# Shaping a minibinder for NADH-quinone oxidoreductase subunit C

Target, NADH-quinone oxidoreductase subunit C from Methanomicrobiales: MMEPQTIVEITIGDVIPKAEQAKKDGHRLVLMSCTKIEDTFEIVYTYEKNLKLANYRITVKQEDEIPSISGIYWGSFVYENEINDLYGLNVKGINIDFKGTFFQTSVKHPFNVTITRGDDACQNR

Starting binder, 67 residues: GLSELIKKHKKQLYKLKKQRTKILKKYLKKLKDEDLKDELKYILKKQPIDFKIEMEYFKRRLKEIYQ

A model of the two together, with the target as the first chain:
């Protein structure tokens, strides 16, 4: 498994410039991943060149609009559609947009589950 | 506890990666551009890596927030 070396927090406004710089520098997009923490969502963009990772994270709220990087990294549509489907987020401008029908799930946005401090799952702590 | 949340998330993620495989294989049959087909094949091939990275990030962030 590739381990992230560092994660650099950036803003939503940095998403496109960072993707453009990564592309210009010859990085490959490894994946985009999302995790919901309390009432926010952490999206990590993982880029790779010469076996070195560059990880950039944005922290967003449910209502935030997030620009798609699919105009720069064509295959990002896979991750971006998944993020919208699983979390109900608003990644906008996806080149191949499945409009919420990418996955067939029994529950809409099944990963949009709030995990908070004092959650029943953490009672032993 | 956290272990039950991690286990549930892992199960859901596994199911969704299987669905991703079905969807992308169908889309591959429709694509004509060889470079775009190669990009989707790469995504399919590296799904075990994607799964591990996503699960490790999820586990790490849960532990960091609730420690």

The binder has two helices. The first lies along a largely hydrophobic target surface that includes Val78, Phe103 and Phe111, with acidic Glu82 alongside. The second runs from the target's Trp74 across strands carrying Leu31, Thr35 and Ile37.

All structures and outcomes here are computed predictions about the interface, not measurements. Each design makes one replacement in the running best, initially the starting binder.

## 1. What does E39S do in the second helix?

Prediction: The calculation strongly disfavors it. The binder's Glu39 rests against target Trp74 and Gly75 and hydrogen bonds to the Gly75 backbone. Serine, probably too short to reach, keeps no steady contact. The first helix also loses much of its hold on target Phe111.

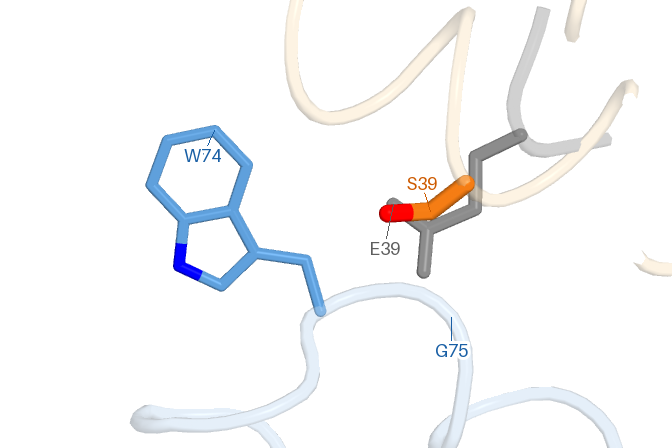
E39S beside target Trp74 and Gly75, with the old side chain gray, the new one orange and target residues blue. These views use one predicted model apiece and draw its polar contacts as dashes; a bond that most other predictions lack is treated as absent in the text.

## 2. How does I65L fare near the binder's C-terminus?

Prediction: Binding is expected to stay about the same. The binder's Ile65 touches target Ile37, whereas leucine meets target Ile115 and Thr116. One contact patch seems to substitute for another, and the replacement is not kept.

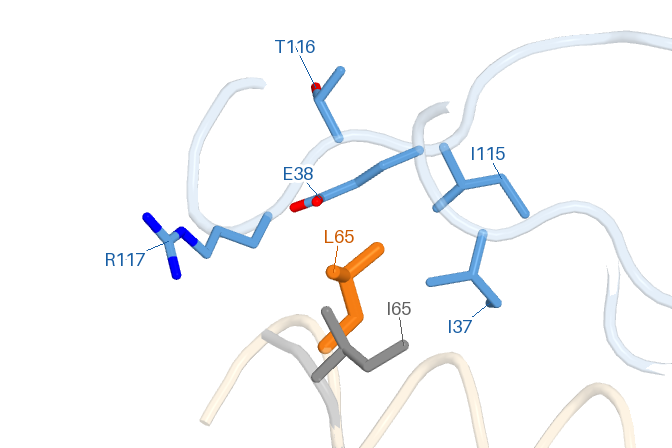
I65L with target Ile37, Ile115 and Thr116.

## 3. What follows from Y57K in the second helix?

Prediction: This design is predicted to bind much more weakly. The binder's Tyr57 nestles against target Ile7, Thr35 and Val44 and hydrogen bonds to target Glu42 and Arg57. Lysine only grazes Thr35, and the binder shifts position, suggesting that the ring and its hydroxyl act as an anchor.

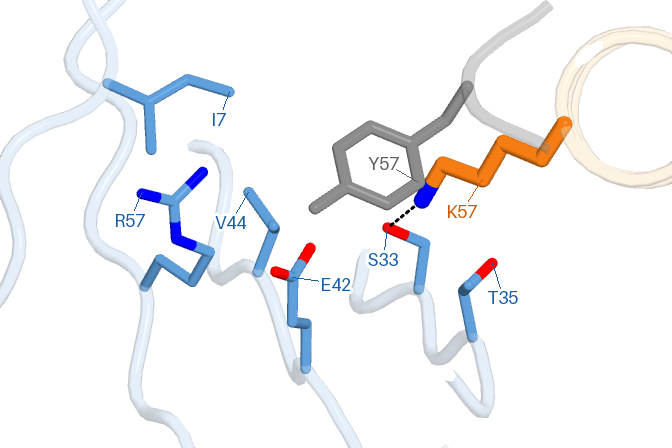
Y57K among target Ile7, Thr35, Glu42, Val44 and Arg57.

## 4. What does Y66D do at the end of the second helix?

Prediction: The calculation is indifferent, so tyrosine stays. The binder's Tyr66 lies along target Ile115, Thr116 and Arg117, with hydrogen bonds to that loop's backbone. Aspartate merely brushes Arg117. The contacts do not explain why this loss costs so little.

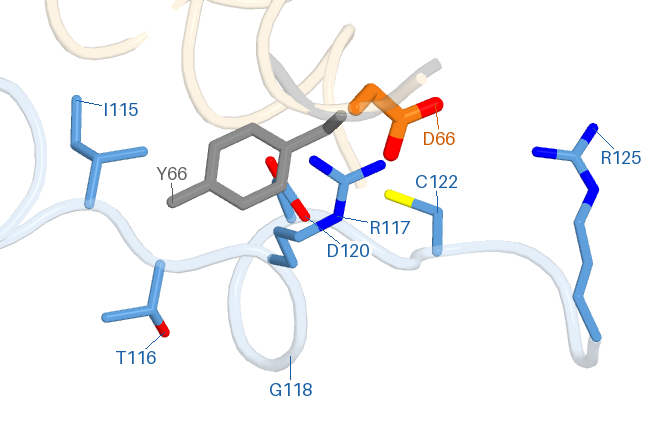
Y66D beside target Ile115, Thr116 and Arg117.

## 5. How does L36Q fare early in the second helix?

Prediction: It is expected to help, and it becomes the running best. Both leucine and glutamine lie against target Trp74. A polar amide may suit this edge of the interface while preserving the ring contact, but no new interaction accounts for the gain.

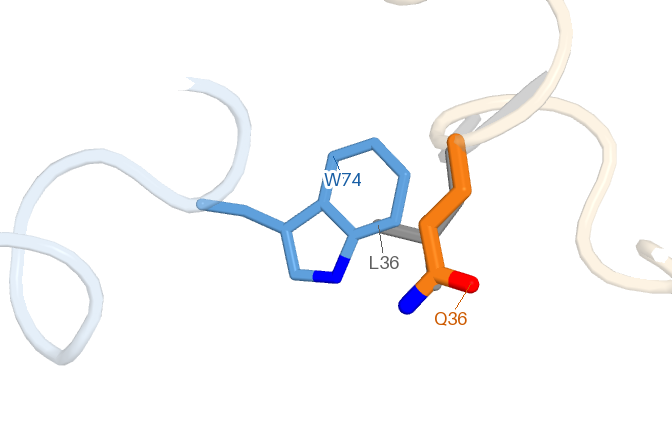
L36Q next to target Trp74.

## 6. What follows from H9R in the first helix?

Prediction: Modelled binding is essentially unchanged, and histidine is retained. Either side chain leans on target Phe111, so arginine apparently does the same job. A new hydrogen bond between binder Asp50 and target Tyr79 brings no clear advantage.

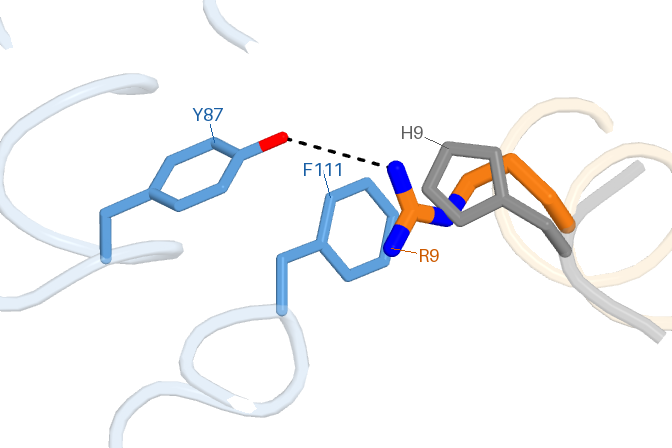
H9R with target Tyr87 and Phe111.

## 7. What does E56Q do in the second helix?

Prediction: It is expected neither to help nor to hurt, and is not kept. The binder's Glu56 only skims target Met1, and glutamine finds no lasting partner. The charge here probably matters little to the interface.

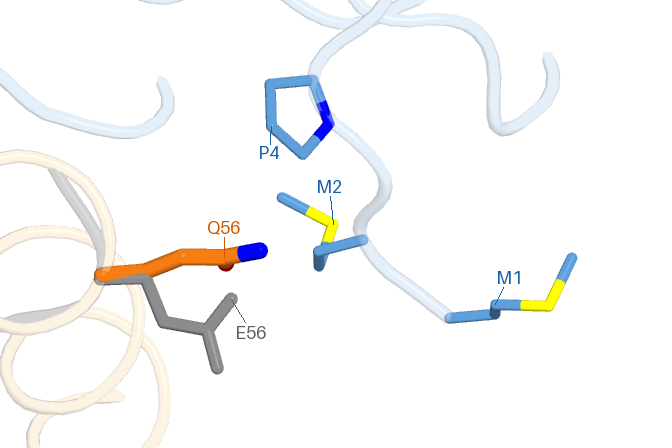
E56Q near target Met1, Met2 and Pro4.

## 8. How does R20V fare in the first helix?

Prediction: Weaker binding is expected. The binder's Arg20 lies against target Val78, Phe102 and Phe103 while forming a salt bridge with Glu82. Valine still touches Glu82 and Phe102 but cannot pair charges. The site appears to reward both arginine's reach and its positive tip.

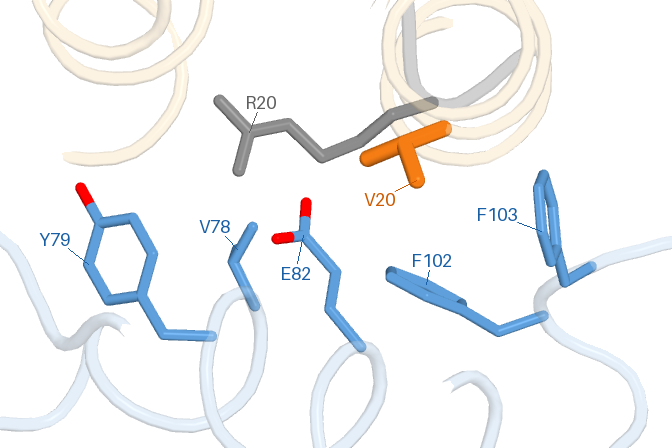
R20V among target Val78, Glu82, Phe102 and Phe103.

## 9. How does R60V fare in the second helix?

Prediction: The calculation has no real preference, so arginine remains. The binder's Arg60 has only glancing contact with target Gln5 and Ile7, and valine has none that persists. Unlike Arg20, this arginine forms no salt bridge with the target, which may be why it is dispensable.

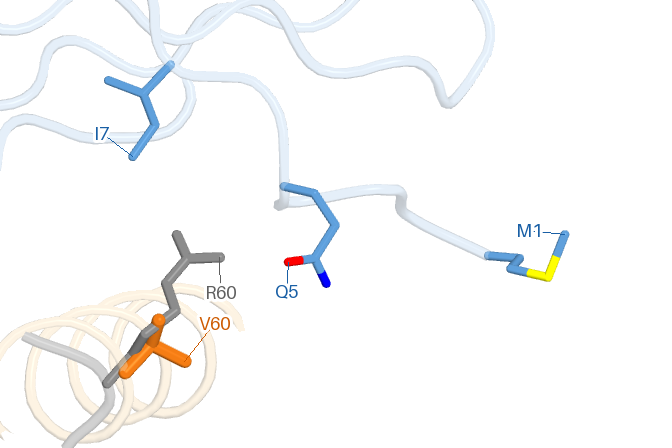
R60V near target Gln5 and Ile7.

## 10. What follows from Y42R in the second helix?

Prediction: The replacement is expected to hurt. The binder's Tyr42 both rests against target Arg28 and hydrogen bonds to it. Arginine makes no stable target contact, plausibly because the two positive side chains avoid each other.

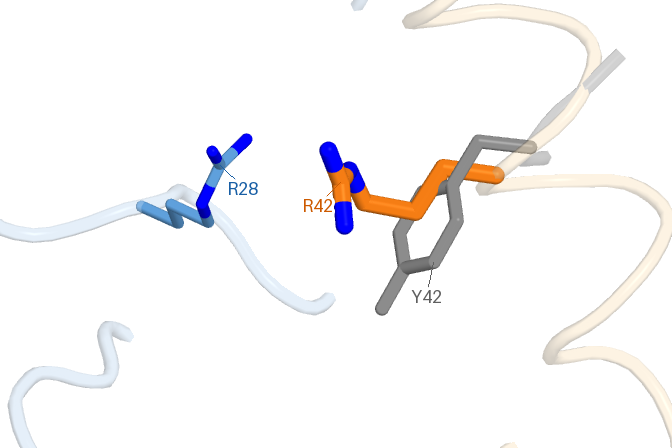
Y42R beside target Arg28.

## 11. What does I65V do near the binder's C-terminus?

Prediction: This design is predicted to bind more tightly, and Val65 joins Gln36 in the running best. Valine keeps the contact with target Ile37 that leucine gave up. Next door, binder Tyr66 gains contact with target Glu38 and a hydrogen bond to its backbone. The smaller branched side chain may let the helix end settle closer.

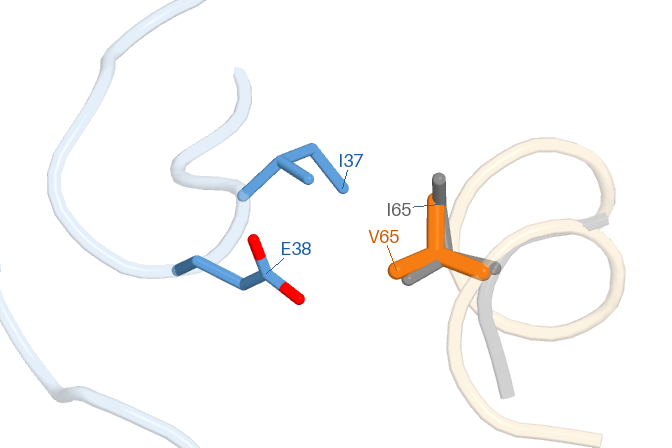
I65V with target Ile37 and Glu38.

## 12. What follows from Y27L late in the first helix?

Prediction: It is expected to hurt badly. The binder's Tyr27 spans target Phe77 and Ile96, while leucine reaches only Phe77. Other contacts go too, including the salt bridge from binder Lys17 to target Glu82, so the aromatic ring may help seat the whole helix.

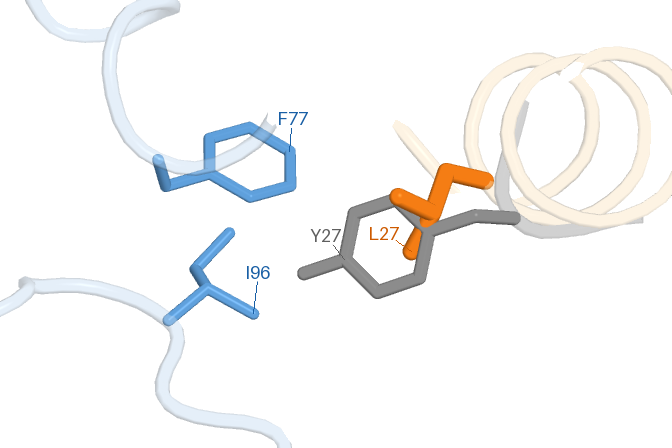
Y27L beside target Phe77 and Ile96.

## 13. What does I53L do in the second helix?

Prediction: Computed binding holds level, and isoleucine stays. Both isomers sit against target Leu31, which seems to accept either hydrophobic shape. An added hydrogen bond from the binder's Gly1 backbone to target Asp120 makes no evident difference.

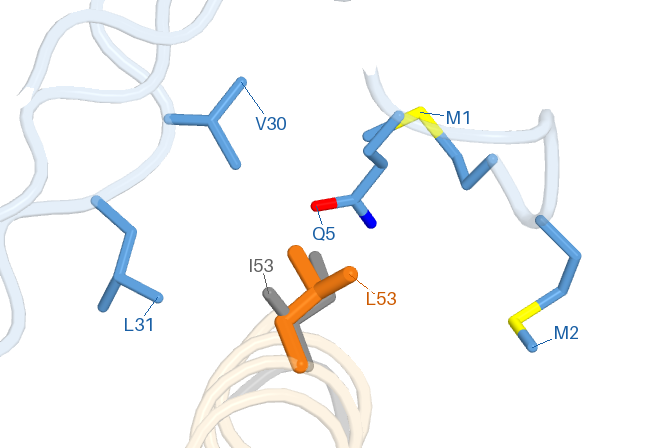
I53L near target Val30 and Leu31.

## 14. How does E54R fare in the second helix?

Prediction: It is disfavored by the calculation. The binder's Glu54 touches target Ser33 and sits near the like charge of target Glu82. Arginine turns that pairing into a salt bridge, but binder Lys17 loses its own bridge to Glu82, and first-helix contacts with target Phe102 and Phe111 thin out. Another positive charge may simply compete for an occupied partner.

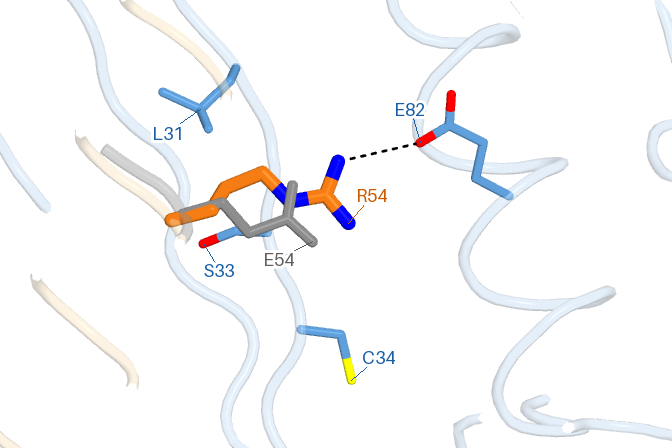
E54R with target Leu31, Ser33 and Glu82.

## 15. What follows from Y66M at the end of the second helix?

Prediction: The binder is predicted to hold more weakly. Its Tyr66 now contacts target Glu38, Ile115 and Arg117 and hydrogen bonds to the Glu38 backbone, whereas methionine only brushes target Thr116 and Gly118. Aspartate was tolerated here before Val65 arrived, so tyrosine may matter more once it engages Glu38.

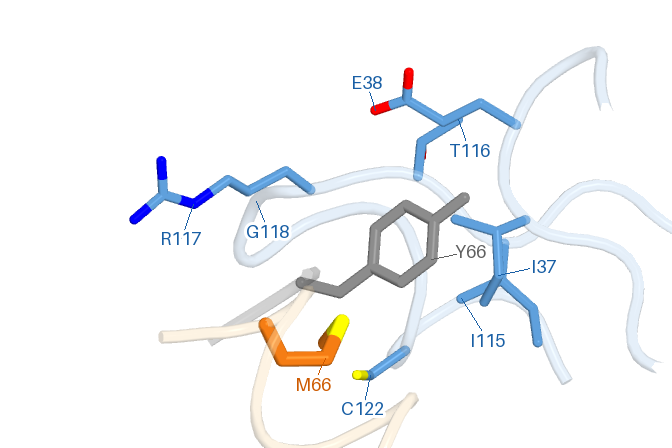
Y66M among target Glu38, Ile115, Thr116, Arg117 and Gly118.

## 16. What does Y57W do in the second helix?

Prediction: The calculation disfavors it. Tryptophan keeps contact with target Ile7 and adds Gln5 and Asn55, but leaves Thr35 and Val44 and loses the hydrogen bonds to target Glu42 and Arg57. An aromatic ring alone seems insufficient without tyrosine's shape and hydroxyl.

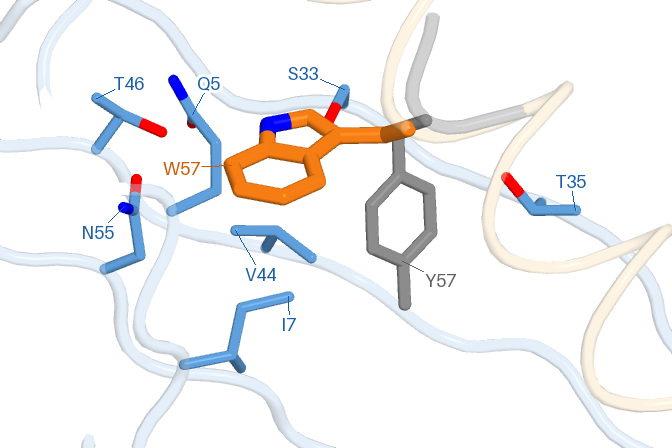
Y57W with target Gln5, Ile7, Thr35, Val44 and Asn55.

## 17. How does Y57E fare at the same position?

Prediction: It is expected to weaken binding. Glutamate could in principle pair with target Arg57, yet it holds no steady target contact, and tyrosine's packing and hydrogen bonds vanish. As with lysine, charge appears to be a poor substitute for fit.

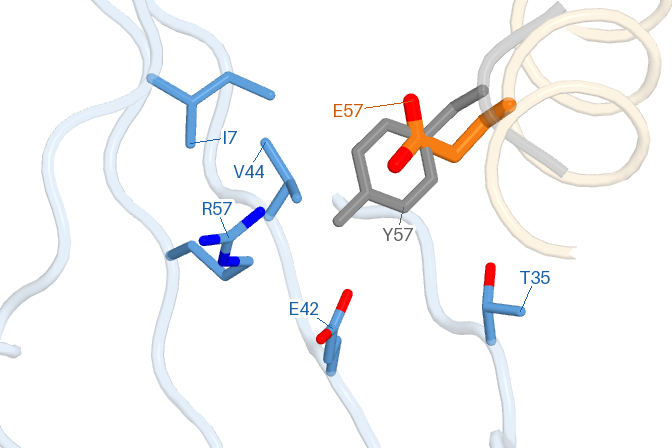
Y57E among target Ile7, Thr35, Glu42, Val44 and Arg57.

## What does this target want from a binder?

The best design carries L36Q and I65V, and the calculation strongly favors it over the start.

Final binder: GLSELIKKHKKQLYKLKKQRTKILKKYLKKLKDEDQKDELKYILKKQPIDFKIEMEYFKRRLKEVYQ

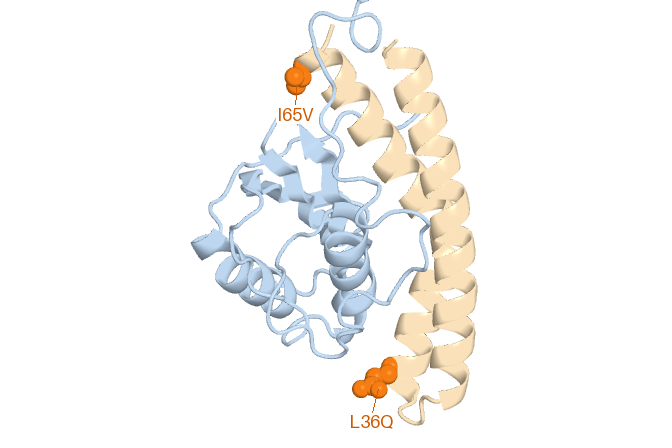
The final complex, with the target pale blue, the binder pale orange and the L36Q and I65V side chains as orange spheres.

The predictions favor well-placed tyrosines. Binder Tyr57 combines packing with hydrogen bonds on the target's strands and outperforms every alternative tried. Binder Tyr27 spans target Phe77 and Ile96, binder Tyr42 meets target Arg28, and binder Tyr66 reaches target Glu38 when valine precedes it.

They also favor long polar side chains at particular binder positions: Glu39 for the target's Gly75 backbone, Gln36 beside target Trp74, and Arg20 for target Glu82 and the nearby phenylalanines. Compact Val65 suits target Ile37, while binder positions 9, 53, 56 and 60 tolerate the replacements tried.

The calculations argue against shortening binder Arg20, Tyr27 or Glu39, placing arginine opposite target Arg28, or adding another positive charge around target Glu82. A new salt bridge has to be weighed against the contacts it displaces.